# Fitting a nanobody to the strands and loops of a WGR domain-containing protein

An exposed stretch of β-strands poses a chemical problem: a binder must cover its hydrophobic side chains without crowding them, while satisfying the polar groups around them. The target here was a WGR domain-containing protein from Cyanobacteriota, possibly a single domain of it, and the binder was a nanobody. All structures were computed models, and all binding outcomes were predictions drawn from them rather than measurements.

Target sequence: MTSYTISQNSSQLYKNYLIVTRFARAWWWATVIDPSGIELTQGIFCHAEGQSSPREAIERAQRDIDTFDRHQGFYSSGH

Starting nanobody: EVQLQASGGGLVQPGGSLRLSCAASGITSEIILMSWYRQAPGKQREVVATIDGDFTLLYQDSVEGRFTISRDMAKNTVYLQMNSLKPEDTAVYFCNALIEEPGIRTYWGQGTQVTVSS

A model of the two together, with the target as the first chain:
Amino acid sequence: MTSYTISQNSSQLYKNYLIVTRFARAWWWATVIDPSGIELTQGIFCHAEGQSSPREAIERAQRDIDTFDRHQGFYSSGH
Amino acid sequence: EVQLQASGGGLVQPGGSLRLSCAASGITSEIILMSWYRQAPGKQREVVATIDGDFTLLYQDSVEGRFTISRDMAKNTVYLQMNSLKPEDTAVYFCNALIEEPGIRTYWGQGTQVTVSS
């Protein structure tokens, strides 16, 4: 028996971004890692409100990535 | 201090195999996920494979079916079995760990060179 919290740490690749969900402060959140391995925490990736499910957190992250990726004509800004 | 040590690179012929290892030491918090990245000369670093704490395995499309990521929980070590290697797999391979501390922290290992050449 593992005490792993599968419902708290789901992961997926979306357009080579890594999305990892976690449950914190009574809500679901997504950590977004860019294709080169850098965590994105600023701008559209910074959210004040959590989500009620991992799926919703993932879907929000995917929309954020789509918005961010539309500006791909420029390399990622420094962190 | 968390440290990641990658090893197992080398020179192989096309169609050959290599197994990379990445040992984590200094771990005092939960490892959320471990990953392999690679960087070919003149290109940006890219994700290759990941394994999370629930043993969900994710692969970049170009390596799926040829590479297998796995983890030895007792040794805090992640492996990348690379089969059917192609010249385009030539790169420096880096391991990476995402760790739950106060906040999320990422750690990188030193690279190990993989060269696929006839």
């Amino acid at each position: 028996m593992t005490s792993y919290t599968i419902s708290q740490n789901s992961s997926q690749l979306y357009k080579n971004y890594l999305i990892v969900t976690r449950f914190a402060r009574a809500w679901w959140w997504a950590t977004v890692i860019d294709p080169s391995g850098i965590e994105l925490t600023q701008g559209i990736f910074c959210h004040a409100e959590g989500q009620s499910s991992p799926r919703e957190a993932i879907e929000r992250a995917q929309r954020d990535i789509d918005t961010f990726d539309r500006h791909q004509g420029f390399y990622s800004s420094g962190h | 201090e968390v440290q990641l040590q990658a090893s197992g690179g080398g020179l192989v012929q096309p169609g050959g195999s290599l197994r990379l290892s990445c040992a984590a030491s200094g771990i005092t918090s939960e490892i959320i996920l471990m990953s392999w990245y690679r960087q070919a000369p003149g290109k940006q670093r890219e994700v290759v494979a990941t394994i999370d704490g629930d043993f969900t395995l994710l692969y970049q499309d170009s390596v799926e079916g040829r590479f297998t990521i796995s983890r030895d929980m007792a040794k805090n070590t992640v492996y990348l079995q690379m089969n059917s290697l192609k010249p385009e797999d030539t790169a420096v391979y880096f391991c990476n760990a995402l760790i739950e501390e106060p906040g999320i922290r990422t750690y990188w290992g030193q690279g190990t060179q993989v060269t696929v050449s006839s």

Residues are numbered sequentially along each chain, not by an antibody scheme.

In the starting model, binder L33 in CDR1 and T50 in CDR2 rested on target L18. Also in CDR2, D52 hydrogen-bonded to target S11, and binder L58 lay along target S11, Q12 and L13. From CDR3, L98 met target I33, while E100 formed a salt bridge with target R22 and I104 leaned against that arginine. Framework residues Y37, R45, V47 and W108 held the target loop from P35 to G37.

Each trial edited the parent, meaning the best design so far, and was compared with it.

## 1. I31G

For the I31G variant, the predicted strength of binding shrank. Neither isoleucine nor glycine at this CDR1 position made a lasting contact with the target, so the contacts did not explain the loss. The edit was dropped.

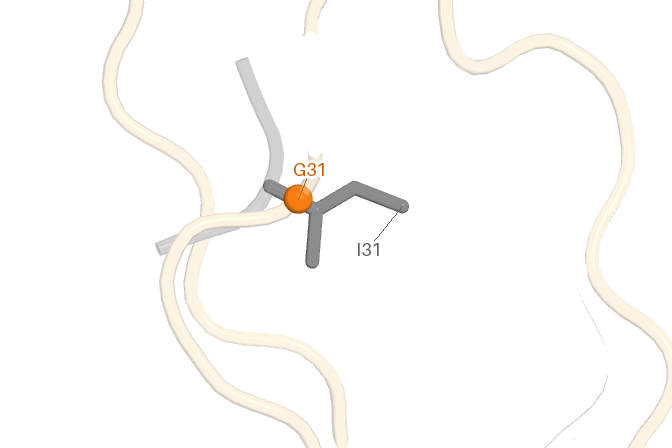
Binder edit I31G is shown with the old side chain in gray and the new residue in orange; target residues, blue in close-ups, were too distant to draw. In every panel, a dashed line is a polar contact in that particular model; the text counts only contacts that most of the models share.

## 2. S35K

S35K rendered the binder far less potent at binding the target, by prediction. The small CDR1 serine had only grazed target L18, and with lysine the complex could not be modelled reliably. A long, charged side chain probably fitted poorly beside this hydrophobic patch. The parent kept serine.

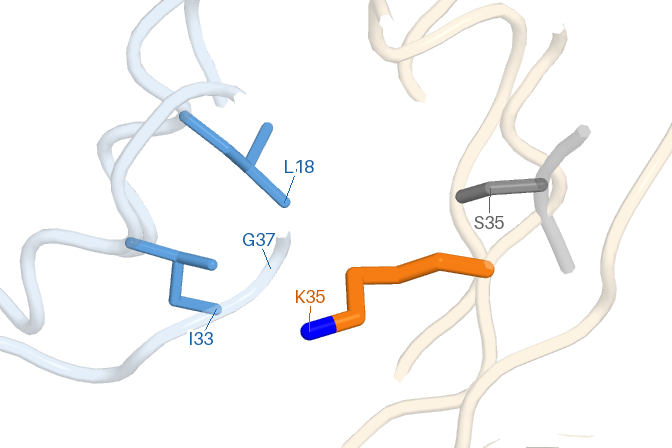
Binder edit S35K is shown with target L18, I33 and G37.

## 3. D52N, L98K and I104E

The predicted outcome for D52N, L98K and I104E, relative to the parent, was a large loss. The original residues had engaged target S11, I33 and R22, respectively, but the variant had no dependable placement and was discarded. Putting lysine against a hydrophobic isoleucine was a plausible cost, although no edit was isolated.

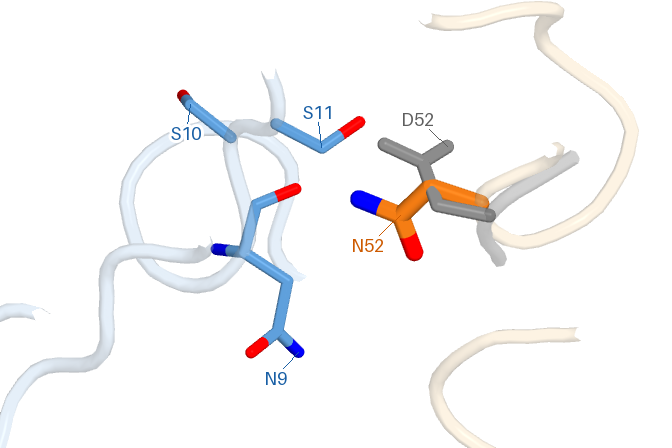
Binder edit D52N, overlaid on the parent's pose, is shown with target N9, S10 and S11.

## 4. D54Q, L98V and I104D

With D54Q, L98V and I104D, computed binding strength shrank sharply. Binder D54 in CDR2 had merely brushed target N9, whereas the two CDR3 residues had covered target I33 and R22. The new pose was too uncertain to interpret, but shortening both hydrophobic side chains may have removed useful packing. The parent stood.

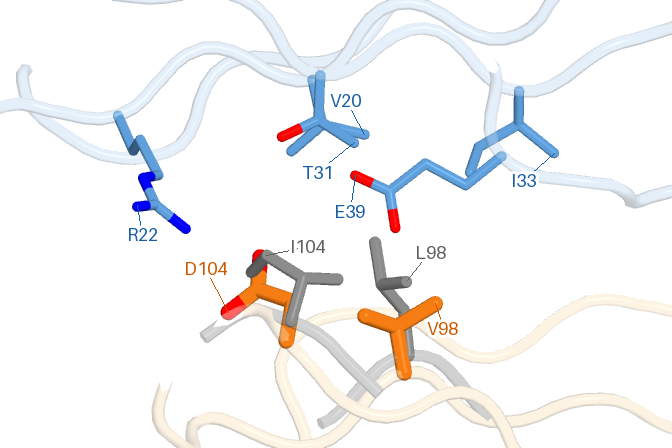
Binder edits I104D and L98V, overlaid on the parent's pose, are shown with target V20, R22, T31, I33 and E39.

## 5. D54W, L58F and I104E

D54W, L58F and I104E made the binder a much weaker predicted partner, and none was kept. Two bulky aromatics entered CDR2, near target N9 and the S11 to L13 strand, and no trustworthy pose emerged. An acid at binder position 104 might seem suited to target R22, yet all three variants carrying one fared badly, always alongside other edits.

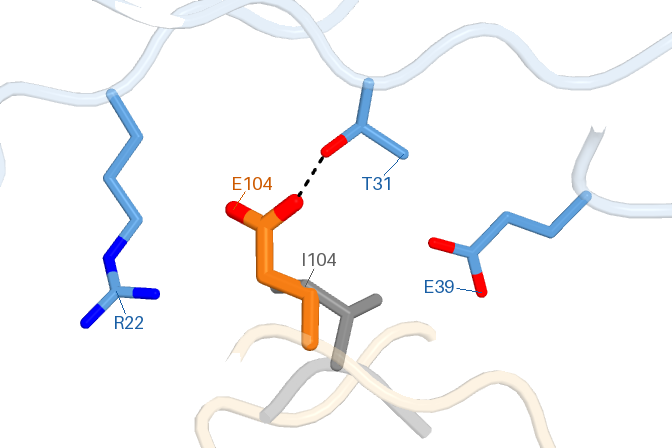
Binder edit I104E is shown with target R22, T31 and E39.

## 6. I32L, L58T and L98N

Against the parent, I32L, L58T and L98N produced a large predicted loss. Binder L32 in CDR1 settled against target N9, but T58 gave up the contact with target S11, and N98 scarcely reached target I33. Replacing hydrophobic cover with a polar amide may have outweighed the added contact. The set was rejected.

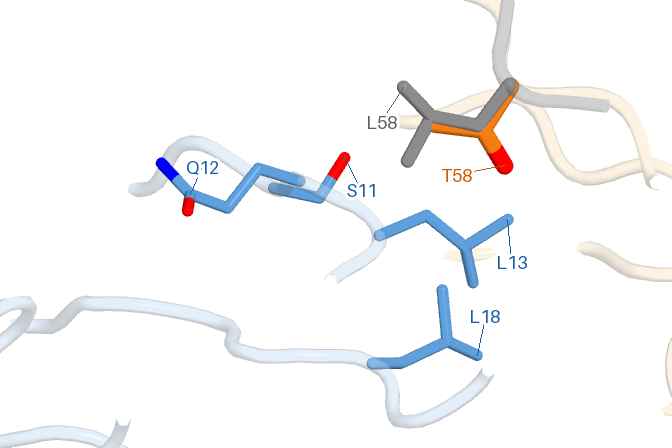
Binder edit L58T is shown with target S11, Q12, L13 and L18.

## 7. Y59G, L98F and I104Y

For the variant with Y59G, L98F and I104Y, modelled binding strength fell steeply. Binder F98 spread over target V20, T31 and I33, and Y104 hydrogen-bonded to target R22, while G59 in CDR2 made only glancing contacts. However, the pose shifted, and binder L58 left its strand as L57 took over target Q12 and L13. The larger rings may have gained their contacts by displacing the rest of the interface. The parent was retained.

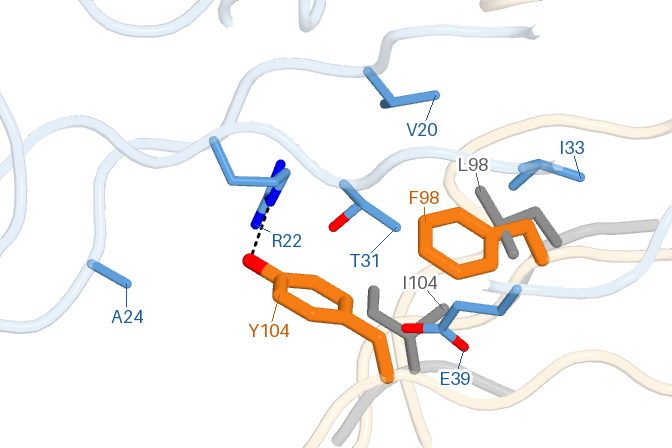
Binder edits L98F and I104Y are shown with target V20, R22, T31 and I33 among their neighbours.

## 8. T56Y, L58Q and L98M

T56Y, L58Q and L98M rendered the binder less potent in the prediction. In CDR2, Y56 reached target N9, and Q58 traded packing against target S11 for a hydrogen bond to the L13 backbone. Binder M98 touched target V20 as well as I33. These contacts did not explain the loss, though ordering flexible side chains can be costly. The edits were set aside.

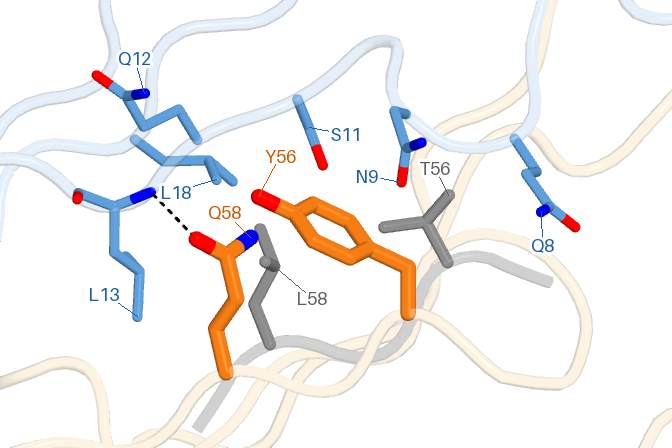
Binder edits L58Q and T56Y are shown with target residues including N9, S11, Q12 and L13.

## 9. L33F

The computed outcome for L33F was a large loss. Phenylalanine kept the leucine's contact with target L18 and added target V20. Because this edit came alone, it showed that the position was sensitive, probably because a rigid ring fitted the space less well than a branched aliphatic chain. Leucine stayed.

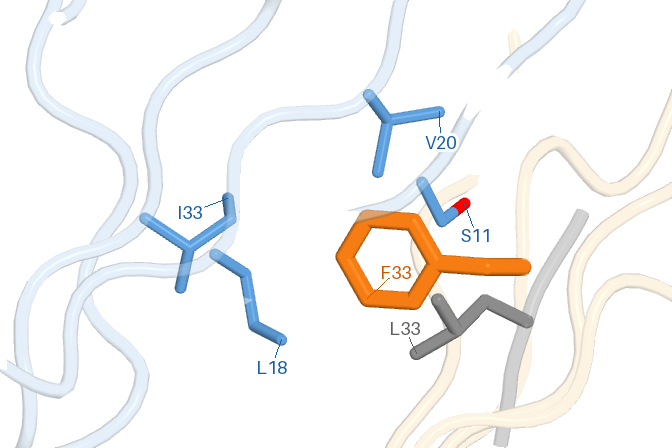
Binder edit L33F is shown with target S11, L18, V20 and I33.

## 10. L33P, T50S and T56A

With L33P, T50S and T56A, expected binding strength dropped greatly, and the model found no convincing arrangement. Binder L33 and T50 had both covered target L18, while T56 had skimmed target S11. Trimming this cover, perhaps with backbone strain from proline, was a likely cause. The starting design remained the parent.

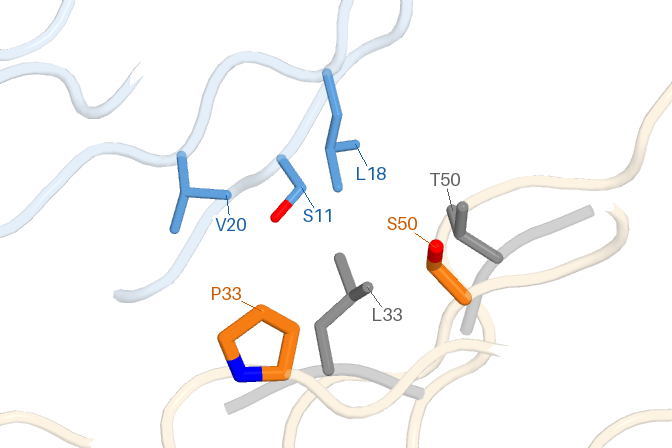
Binder edits L33P and T50S are shown with target S11, L18 and V20.

## 11. D54Q and T106Q

D54Q and T106Q rendered the binder more potent in predicted binding. In CDR3, T106 had lacked a steady partner, whereas the longer glutamine hydrogen-bonded to the backbone of target G37, on the loop already held by the framework. Binder Q54 only brushed target S7 and N9. The new bond offered an explanation, but the two edits were not separated. Both entered the new parent.

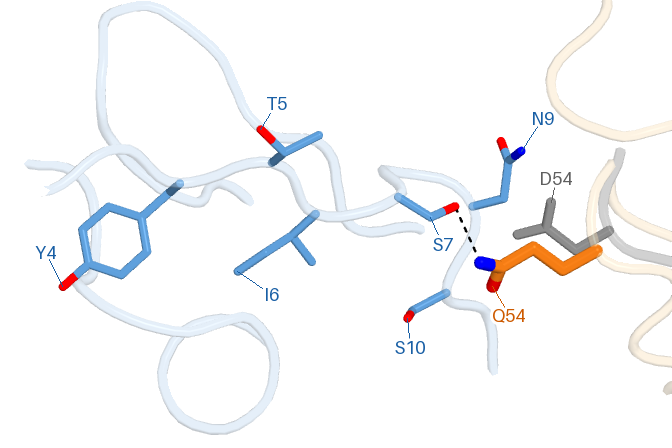
Binder edit D54Q is shown with target residues including S7, N9 and S10.

## 12. G53D, Q54H and L98I

Compared with the new parent, G53D, Q54H and L98I gave a predicted loss. Both CDR2 residues made only faint contact with target S10, and binder I98 largely lost hold of target I33. Isoleucine branches closer to the backbone than leucine, so shape may have mattered as well as hydrophobicity. None of the three was kept.

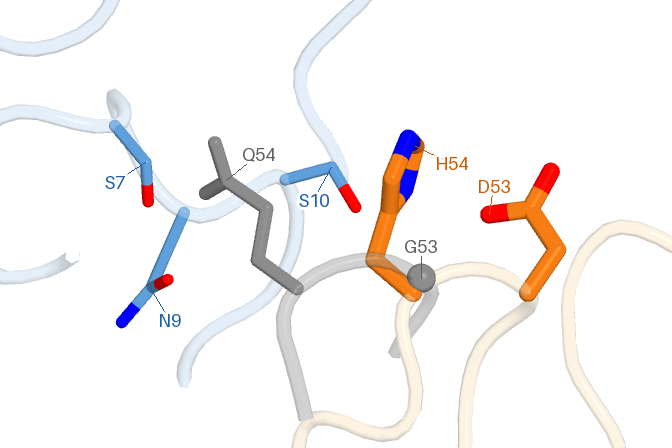
Binder edits Q54H and G53D are shown with target S7, N9 and S10.

## 13. L58N

For the L58N variant, the predicted strength of binding grew. Asparagine still lay against target Q12 and L13 and now hydrogen-bonded to target S11. Binder D52 also gained a bond to that serine's backbone, and binder V47 met target L13. The short amide seemed to have a suitable reach, since neither threonine nor glutamine had bonded to S11. L58N was carried forward.

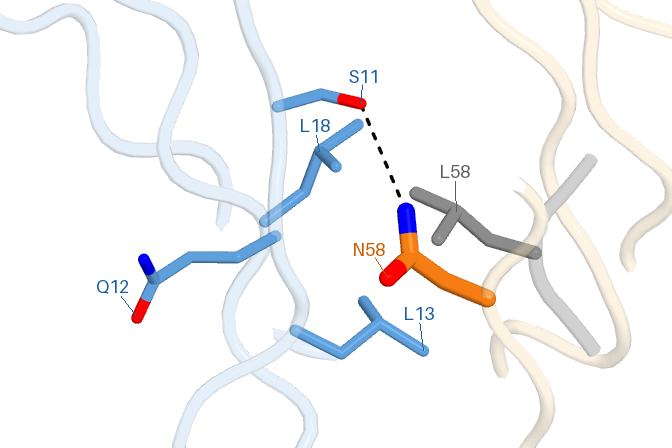
Binder edit L58N is shown with target S11, Q12, L13 and L18.

## 14. Q54G

Q54G left the binder about as potent as before in the prediction. In the current parent, Q54 hydrogen-bonded to the backbone of target N9, and glycine gave up that contact. Such a peripheral bond may have been worth little in competition with water. The parent was unchanged.

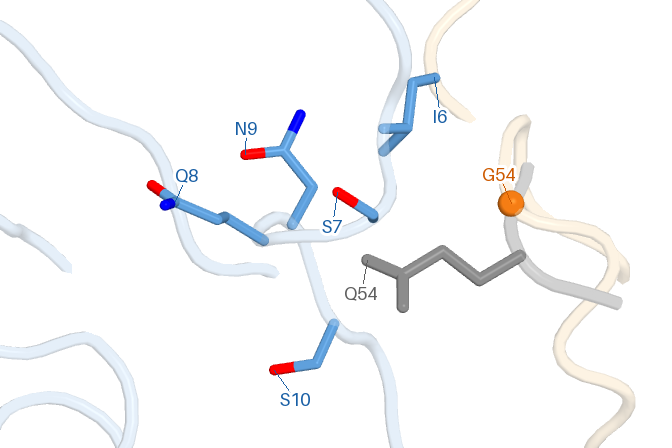
Binder edit Q54G is shown with target I6 through S10.

## 15. I31G

The computed outcome for I31G on this parent was a wash. Again, neither residue had a stable target contact. The same edit had hurt the starting design, suggesting that its effect depended on the surrounding sequence. It was not adopted here.

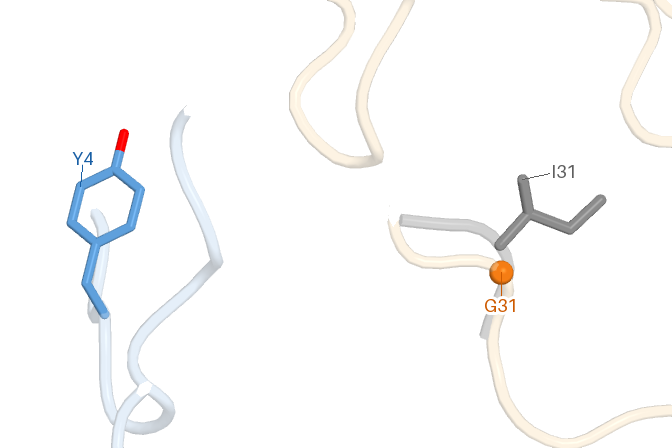
Binder edit I31G is shown with target Y4.

## 16. T28V

With T28V, predicted binding strength persisted at about the same level. Neither threonine nor the similarly sized valine engaged the target from this CDR1 position. Nearby, binder E30 gained packing and a hydrogen bond with target S7, without evident benefit. Threonine stayed.

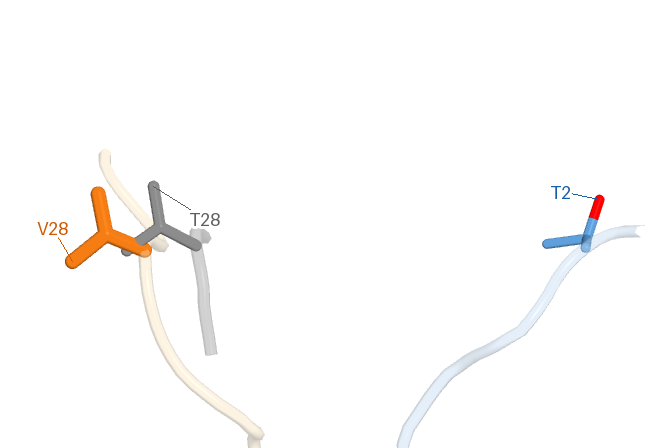
Binder edit T28V is shown with target T2.

## 17. I31G, Q54G and I104P

I31G, Q54G and I104P together made the binder more potent, as modelled. P104 kept the contacts with target R22 and T31 and added target E39. Binder L33 and L98 both gained target V20, and binder E100 now nestled against target R22. G31 grazed target N9, while G54 lost its bond to that residue.

Each glycine edit had been neutral alone on this parent, which pointed to proline, perhaps through stiffening CDR3 in a favorable shape. Proline was never tested alone, however, so cooperation remained possible. All three edits were carried forward.

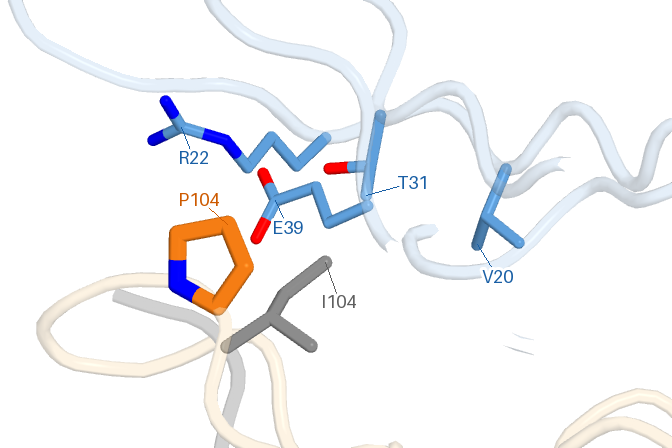
Binder edit I104P is shown with target V20, R22, T31 and E39.

## 18. I32L

Relative to the parent, the predicted outcome for I32L was a wash. Neither isomer held a steady target contact. The backbone of binder P102 gained a hydrogen bond to target R22, but this brought no clear advantage, and the edit was left out.

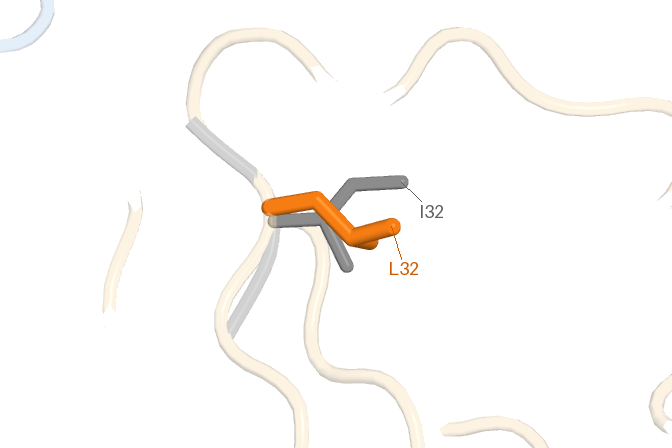
Binder edit I32L is shown with no target residue near enough to draw.

## The resulting design and what the target wants

The best design came from trial 17 and carried I31G, D54G, L58N, I104P and T106Q relative to the start. Its predicted binding was far better than the starting nanobody's, and its interface was modelled with confidence.

Final nanobody: EVQLQASGGGLVQPGGSLRLSCAASGITSEGILMSWYRQAPGKQREVVATIDGGFTLNYQDSVEGRFTISRDMAKNTVYLQMNSLKPEDTAVYFCNALIEEPGPRQYWGQGTQVTVSS

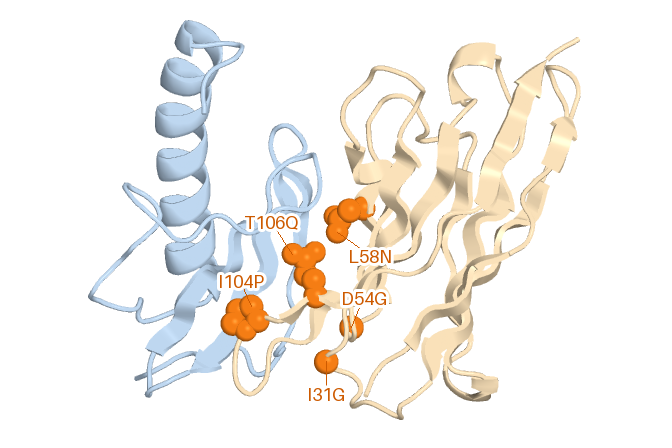
The final complex is shown with the target in pale blue, the binder in pale orange and the changed side chains as orange spheres.

The predictions favored moderately sized side chains over target L18, V20 and I33: leucines at binder positions 33 and 98, supported by T50. Around that core they favored well-placed polar groups, with binder D52 and N58 bonding to target S11, and binder E100 pairing with target R22 beside a compact proline at 104. Framework Y37, R45, V47 and W108 held the target's P35 to G37 loop, joined by a glutamine at binder position 106 long enough to reach its backbone.

The predictions disfavored lysine at binder position 35 and phenylalanine at 33. Every variant that replaced L98 or put an acid at 104 also lost ground, although those edits always came with others. Extra contacts alone were a poor guide: the models preferred a snug aliphatic center with hydrogen bonds around its edge.